Interviewer: The target is FAD synthase from Methanocorpusculum labreanum. Where does our 68-residue minibinder sit on it?
Target sequence: MKKIVATGTFDILHPGHIYYLEESKKLGDELWVIVAREKNVVHKPRPIVSEDQRLKMIQSLKCVDHAVLGDQTDMYKPIREIDPAVITIGFNQKWSEEKLRADLAERNICADVVRISEYTGMPFTSSTKIIDEAVRRRTK
Starting binder: MDEAYEKFVKDALKELKEDYGIDYDTYDPNDEEEYKKVEDVFKKYAKKYGLSPKTADRVLNYLNFNDV

Co-folded model of the target and the binder:
């Protein structure tokens, strides 16, 4: 059983999220998704969609076998519990891949790190772009 | 994380962009020099807010993991 871990906020769901998760699932047998808690998303405006709703949306995707909320203070706790063979990171997640691999090794988490490329096959592939277009149409 | 963490992150990201030309949303984290600067500035602002360097690392790791 090859477990894959993917992570993200997944605010307003869009095809970029689907591509990331579908490509992650192809790397193994069982896809686990760690959904960010609202309190841990601090570098941008808070997500519009609550963590419980984001969790429910992600768990409902065909390619997702399990979805869980992240830990409030130890991001590696759910990763250790899952014990994945692969951790996937999105094109826009700001991990140094070398540093992440070192940090995992220090914690005896024997997982490969794979970055999934950006999806560009459809026009609305970011939450911000969807919001901006909705505002443009509704405030004309 | 609470409102104090939001403020220290906001200040750190502002300095990175204004003083070092590092935009967190677009920089290449595999550029070792830029990544180290991001870490150093986060530790600097954590200290200013009475937080440990370990807390700075934890907060940065959450930012890096949660942005999809």
């Amino acid at each position: 059983m090859k477990k894959i871990v993917a992570t993200g906020t997944f605010d307003i769901l869009h095809p970029g999220h689907i591509y990331y998760l579908e490509e992650s699932k192809k790397l193994g047998d069982e896809l686990w998704v760690i959904v960010a808690r609202e309190k841990n998303v601090v570098h941008k405006p808070r997500p519009i969609v609550s963590e419980d709703q984001r969790l429910k949306m992600i768990q409902s995707l065909k390619c997702v076998d399990h979805a869980v909320l992240g830990d409030q203070t130890d991001m590696y706790k759910p990763i250790r519990e899952i014990d994945p063979a692969v951790i996937t990171i999105g094109f826009n997640q700001k991990w140094s891949e070398e540093k992440l691999r070192a940090d995992l090794a220090e914690r005896n988490i024997c997982a490969d790190v794979v970055r999934i490329s950006e999806y560009t096959g459809m026009p609305f592939t970011s939450s911000t772009k969807i919001i901006d277009e909705a505002v443009r149409r509704r405030t004309k | 994380m609470d409102e104090a963490y939001e403020k220290f992150v906001k200040d750190a990201l502002k300095e990175l962009k204004e003083d070092y030309g590092i935009d967190y949303d677009t920089y290449d984290p595999n550029d070792e020099e830029e990544y180290k600067k991001v870490e150093d500035v986060f530790k600097k602002y954590a200290k200013k807010y009475g937080l440990s360097p370990k807390t700075a690392d934890r907060v940065l790791n959450y930012l890096n993991f949660n942005d999809v």

Designer: Its third helix lies among target T7, T9, A36, M75 and W95, with the target's N40 to R46 on one side and Q93 to K99 on the other. All structures and outcomes here are computed predictions, untested by experiment.

Interviewer: The first trial makes the substitutions E6->R and V68->A. Binder E6 forms a salt bridge with target R46, while V68 touches target Y20 and Q93 and bonds backbone to backbone with T9 and F10. Is this likely to hurt?

Designer: No, it should help, and both carry forward. R6 hydrogen-bonds to the target's V41 backbone and lies against V42 and R46, which may outweigh the like charges. A68 still touches Y20 and Q93, and its backbone now bonds to H17.

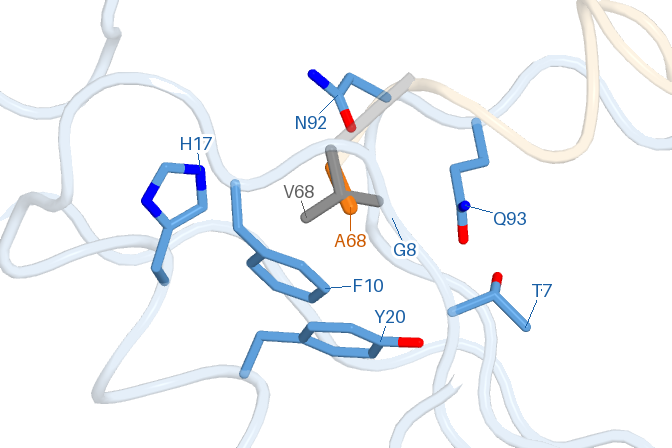
V68->A near target F10, H17, Y20 and Q93, with the old side chain gray, the new one orange and the target blue. Dashes in these pictures mark polar contacts in a single prediction; the text counts only contacts that most of the models share.

Interviewer: Next come P29->T and R58->E. P29 rests on target K94 and W95, and R58 grazes T73. Does the modelled complex tighten or loosen?

Designer: It loosens greatly against the best design so far, and no reliable placement emerges. Proline may be holding the binder's loop in shape, but there are no contacts to judge by.

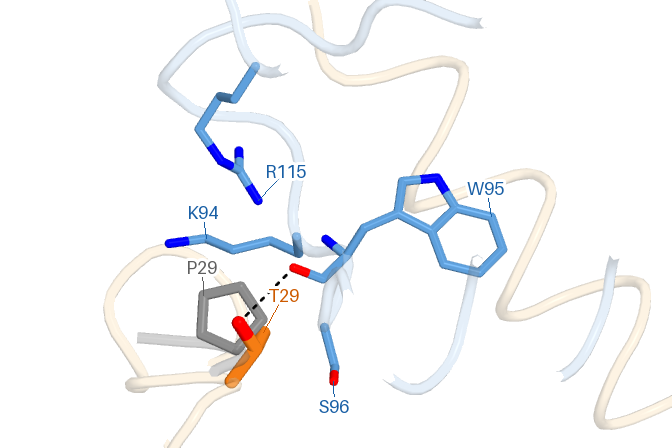
P29->T beside target K94 and W95.

Interviewer: How do E32->D and L63->I affect recognition? E32 is near the like-charged target E98, and L63 touches H43.

Designer: Predicted recognition is essentially the same, so neither is kept. D32 still faces E98, and I63 adds target V42 to H43. Both preserve the original chemistry, which may be why.

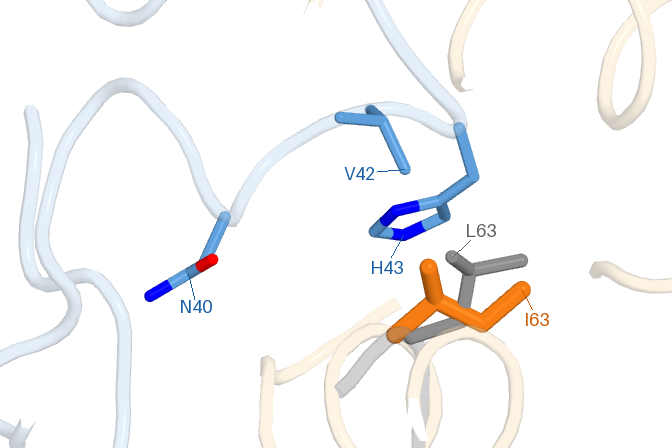
L63->I beside target V42 and H43.

Interviewer: Take L13->Q with Y62->T. L13 brushes target H43. Y62 lies against N40, T73 and M75 and hydrogen-bonds to the target backbone at D71 and T73 to M75. Is affinity gained or lost?

Designer: A large loss is predicted. Q13 still brushes H43, but T62 keeps only N40. Threonine is probably too short to replace tyrosine's ring and far-reaching hydroxyl.

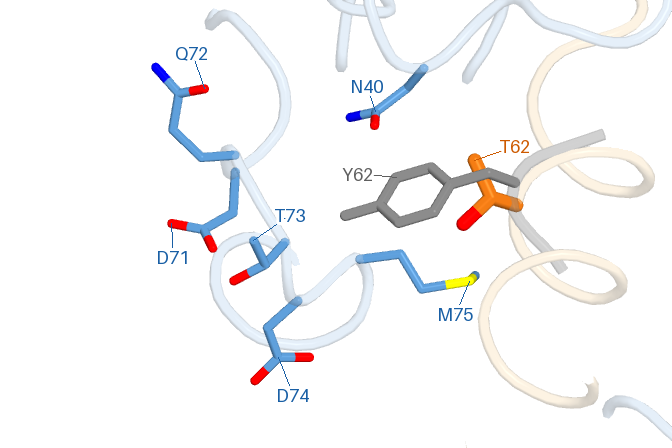
Y62->T with target N40 and D71 to M75.

Interviewer: Now Y27->F, R58->M, N64->A and N66->A. Y27 touches target K94, and R58 skims T73. N64 contacts and hydrogen-bonds with K94 and W95, and N66 touches A36 and V41 and bonds to T9 and N40. Worth it?

Designer: Probably, yes. A gain in binding is predicted, and all four stay. F27 and M58 keep the old contacts. A64 still sits on K94 and W95 and gains a backbone bond to target Q93, while A66 retains only its backbone bonds to T9. Alanine may suit this helix better than asparagine, though the credit cannot be divided.

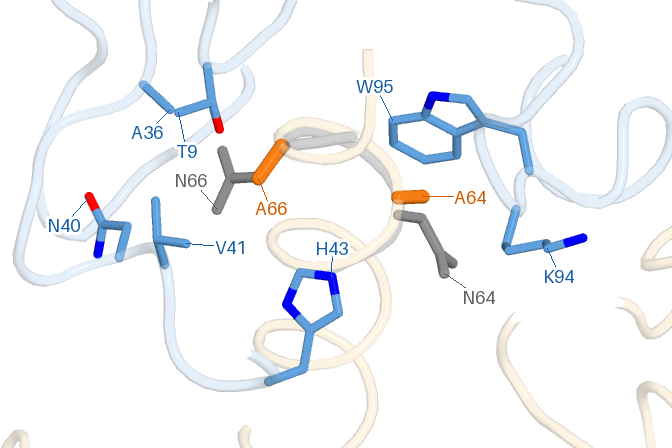
N66->A and N64->A among target T9, N40, K94 and W95.

Interviewer: What affinity change is expected from F27->D and P29->W? Both old residues rest on target K94, and P29 also on W95.

Designer: A predicted decrease. D27 keeps a backbone bond to K94 but stops packing against it, and W29 loses W95. The lysine's long hydrocarbon stem may prefer a ring to a carboxylate.

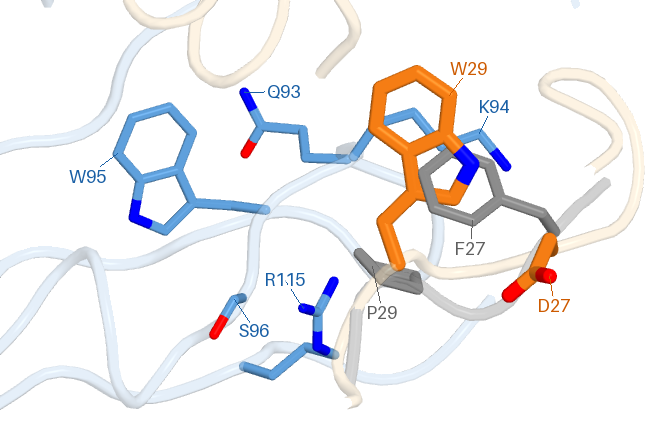
P29->W and F27->D near target K94 and W95.

Interviewer: D2->Y and P29->Q replace a salt bridge to target R46 and the proline on K94 and W95. Would that hurt?

Designer: Yes, it likely hurts a lot. Y2 finds no lasting partner. Q29 keeps both contacts and adds a hydrogen bond to K94, yet binder N30 loses some of its hold on target E97. The missing bridge or a more flexible loop could be responsible.

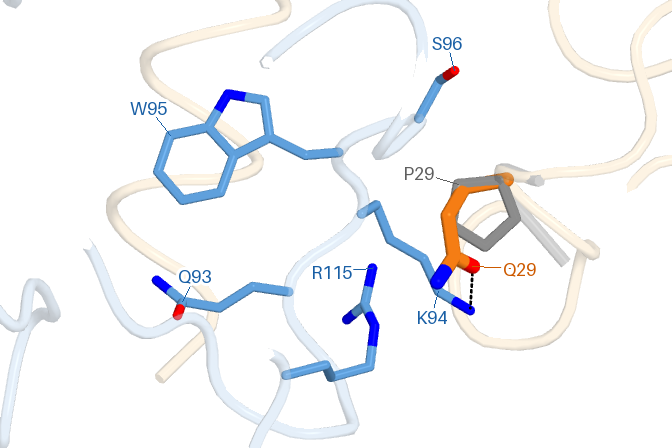
P29->Q beside target K94 and W95.

Interviewer: This trial combines R6->E, A64->N, D67->Q and A68->V. R6 bonds to the target backbone at V41 and K44, and A64 sits on K94 and W95. D67 bonds to H43 and touches Q93, and A68 meets T9, Y20 and Q93. Tighter or looser?

Designer: Looser, in the model. E6 regains the bridge to R46, N64 bonds to K94 and V68 adds F10. But the backbone bonds from position 6 vanish and Q67 loses H43, which may cost more.

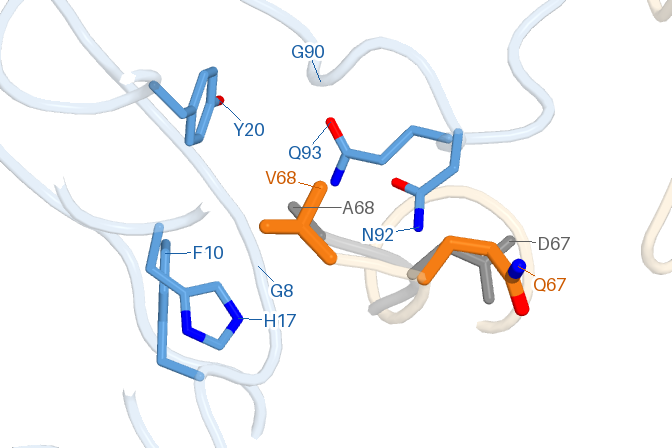
A68->V and D67->Q near target F10, Y20 and Q93.

Interviewer: What about recognition with just F27->Y and A64->N? Both old residues touch target K94, and A64 also touches W95 and bonds to Q93 through its backbone.

Designer: It is predicted to suffer. Y27 matches phenylalanine's contacts, while N64 trades the Q93 bond for bonds to K94 and W95. The contacts give no clear reason, but undoing these two together suggests at least one contributed to the earlier gain.

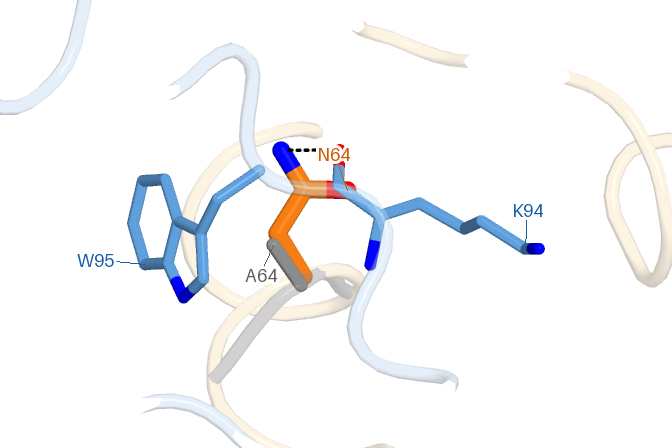
A64->N beside target K94 and W95.

Interviewer: Assess D2->E with V59->L. D2 pairs with target R46, and V59 only just reaches V42.

Designer: Predicted affinity holds, and neither is adopted. E2 leaves R46 to rest on target K39, and L59 stays marginal. That salt bridge seems dispensable, at least when position 2 stays acidic.

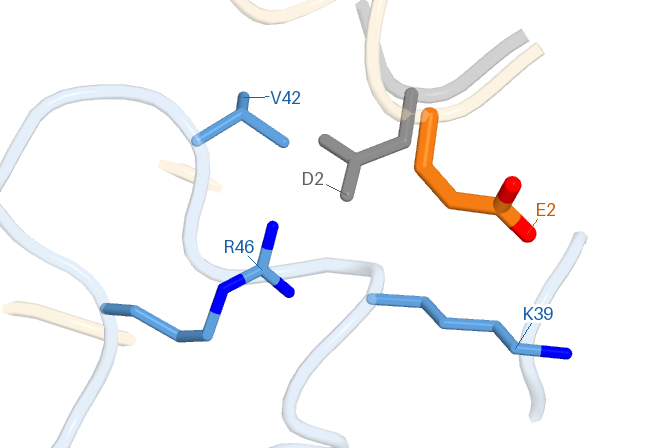
D2->E near target K39 and R46.

Interviewer: Are L63->V and F65->M worth making? L63 touches target H43. F65 nestles among T7, I34, A36 and M75, with backbone bonds to T7, G8 and Q93.

Designer: Probably, as a large gain in binding is predicted, and both carry forward. V63 keeps H43. M65 retains only the Q93 bond, but touches all the same pocket residues plus target W95. Flexible methionine may fit this largely nonpolar pocket better than a rigid ring.

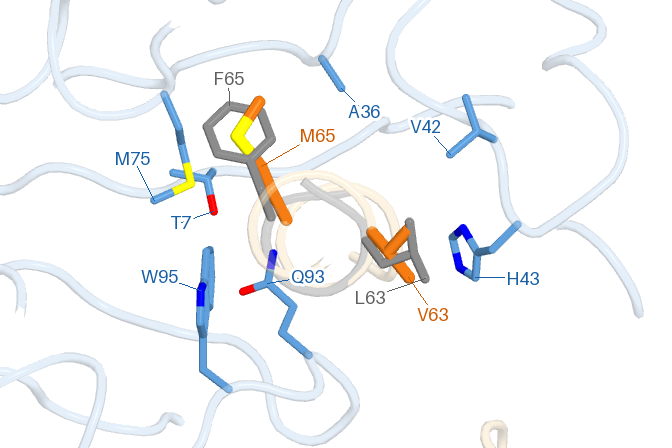
F65->M and L63->V among target T7, A36, H43, M75 and W95.

Interviewer: What change is expected from F8->M and N61->Q? F8 has no persistent target contact. N61 touches target M75 and hydrogen-bonds to Y76 and W95.

Designer: None to speak of in predicted affinity, so the best design so far stands. M8 also makes no lasting contact. Q61 loses Y76 but keeps M75 and the bond to W95, so either amide seems to serve.

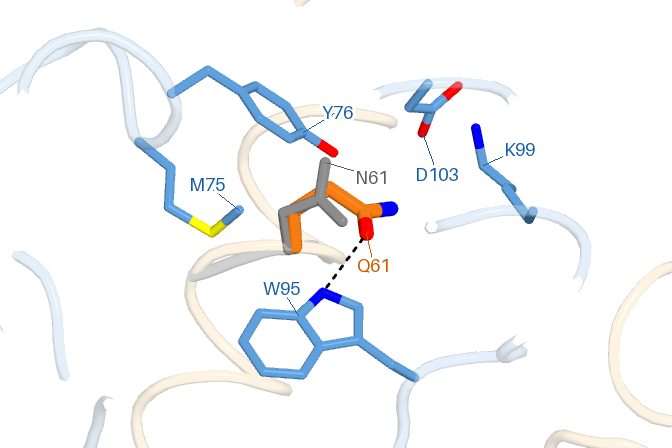
N61->Q near target M75, Y76 and W95.

Interviewer: Next are R6->Y, Y35->W, N61->I and D67->T. R6 bonds to target V41 and K44, Y35 lies on S96 and K99, N61 bonds to Y76 and W95, and D67 to H43 and N92. Any harm?

Designer: Yes, serious harm is predicted. W35 keeps its contacts, but Y6, I61 and T67 merely touch the target, without those hydrogen bonds. The combined loss is a plausible cause.

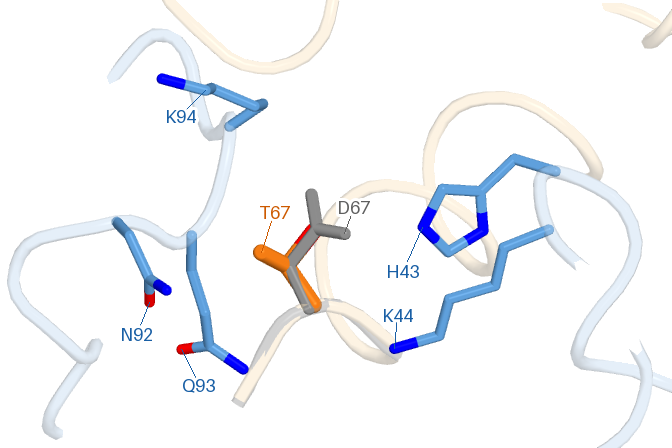
D67->T near target H43, N92 and Q93.

Interviewer: Consider Y24->L, P29->W, N61->L and A68->L. Y24 touches target H43 and K94, P29 rests on K94 and W95, and N61 bonds to Y76 and W95. A68 touches Q93 and bonds to T9 and F10. Does the complex tighten or loosen?

Designer: The modelled complex loosens sharply, and the binder shifts. L24 loses K94, W29 keeps its partners, L61 makes no hydrogen bonds, and L68 reaches target H17, Y20 and G90. Added bulk may displace the binder, since its R6 also loses V41, V42 and K44.

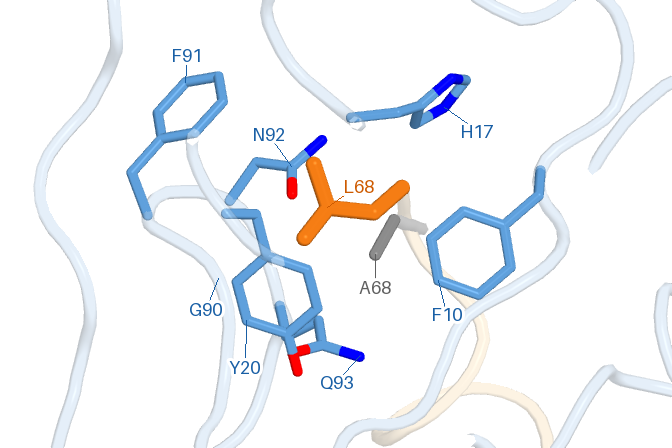
A68->L near target H17, Y20 and G90.

Interviewer: How does recognition respond to R6->E and M65->F? R6 bonds to the target's V41 and K44 backbone, and M65 occupies the pocket from T7 to W95.

Designer: It is predicted to suffer badly. E6 exchanges those bonds for the bridge to R46, and F65 regains a backbone bond to T7 but misses W95. Binder V63 remains, so it evidently cannot sustain the gain without R6 and M65.

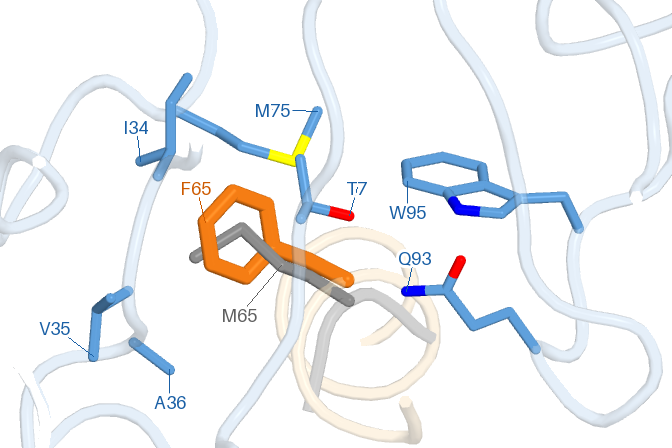
M65->F among target T7, I34, A36, M75 and W95.

Interviewer: Assess R6->K, Y35->E, E39->L and N61->V. R6 and N61 have the hydrogen bonds just described, Y35 covers target S96 and K99, and binder E39 forms a salt bridge with K99.

Designer: Much affinity is likely lost. K6 touches only V42, suggesting that charge alone cannot replace arginine's branched hydrogen-bonding tip. E35 leaves K99, L39 touches it without a bridge, and V61 packs without bonding. Any of these could contribute.

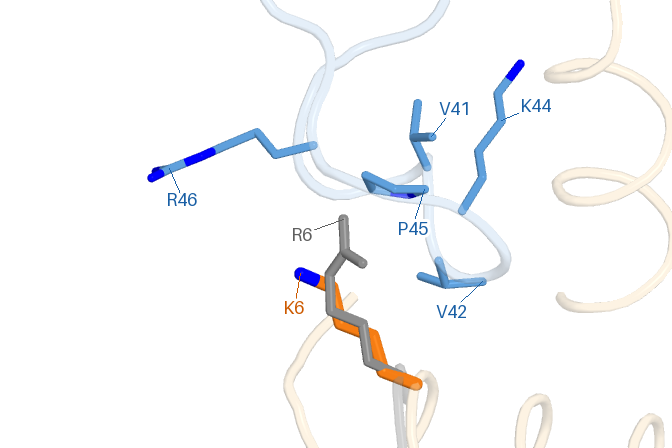
R6->K near target V41, V42, K44 and R46.

Interviewer: Would F27->L with A64->V pay off? F27 lies on target K94 and bonds to it through the backbone, and A64 sits on K94 and W95.

Designer: Probably not, as binding is predicted to fall steeply. Both keep their packing partners, but L27 loses the backbone bond, and binder E39 parts from target K99. Position 64 may have little room beyond alanine, though it never changes alone.

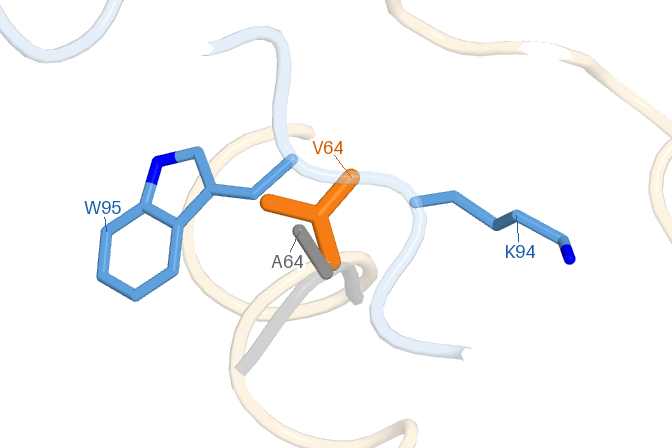
A64->V beside target K94 and W95.

Interviewer: Which design is best overall?

Designer: The one from the eleventh trial, carrying E6->R, Y27->F, R58->M, L63->V, N64->A, F65->M, N66->A and V68->A. It is predicted to bind far better than the start, with a confidently modelled interface.
Final sequence: MDEAYRKFVKDALKELKEDYGIDYDTFDPNDEEEYKKVEDVFKKYAKKYGLSPKTADMVLNYVAMADA

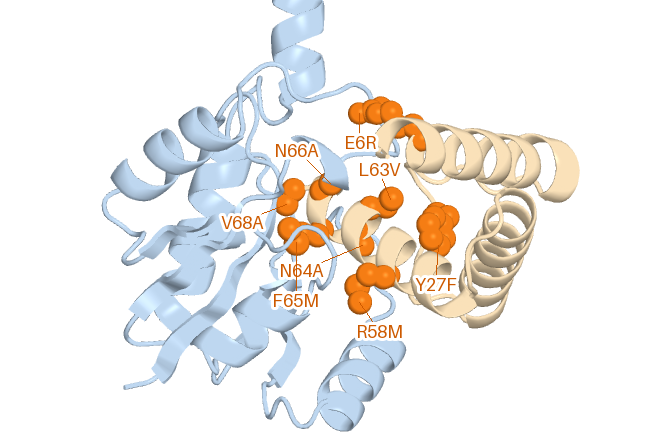
The whole final complex, with the target pale blue, the binder pale orange and side chains that differ from the start as orange spheres.

Interviewer: So what does this target want from a binder?

Designer: The predictions favor an interface centered on the third helix. That means flexible, nonpolar M65 in the target's pocket by T7, I34, A36, M75 and W95, and tyrosine at 62 reaching the target's D71 to M75 backbone. They also favor an amide at 61 for target W95, aspartate at 67 for H43, and small residues at 64, 66 and 68.

On the flanks, they favor binder R6 bonding to the target's V41 and K44 backbone, and F27 and P29 against target K94 and W95. Conservative changes at binder positions 2, 8, 32, 59 and 63 look tolerable.

They argue against replacing R6 or P29, shortening Y62, enlarging A64 or A68, and putting a nonpolar side chain at 61. Every trial changes several residues together, so each preference is an inference.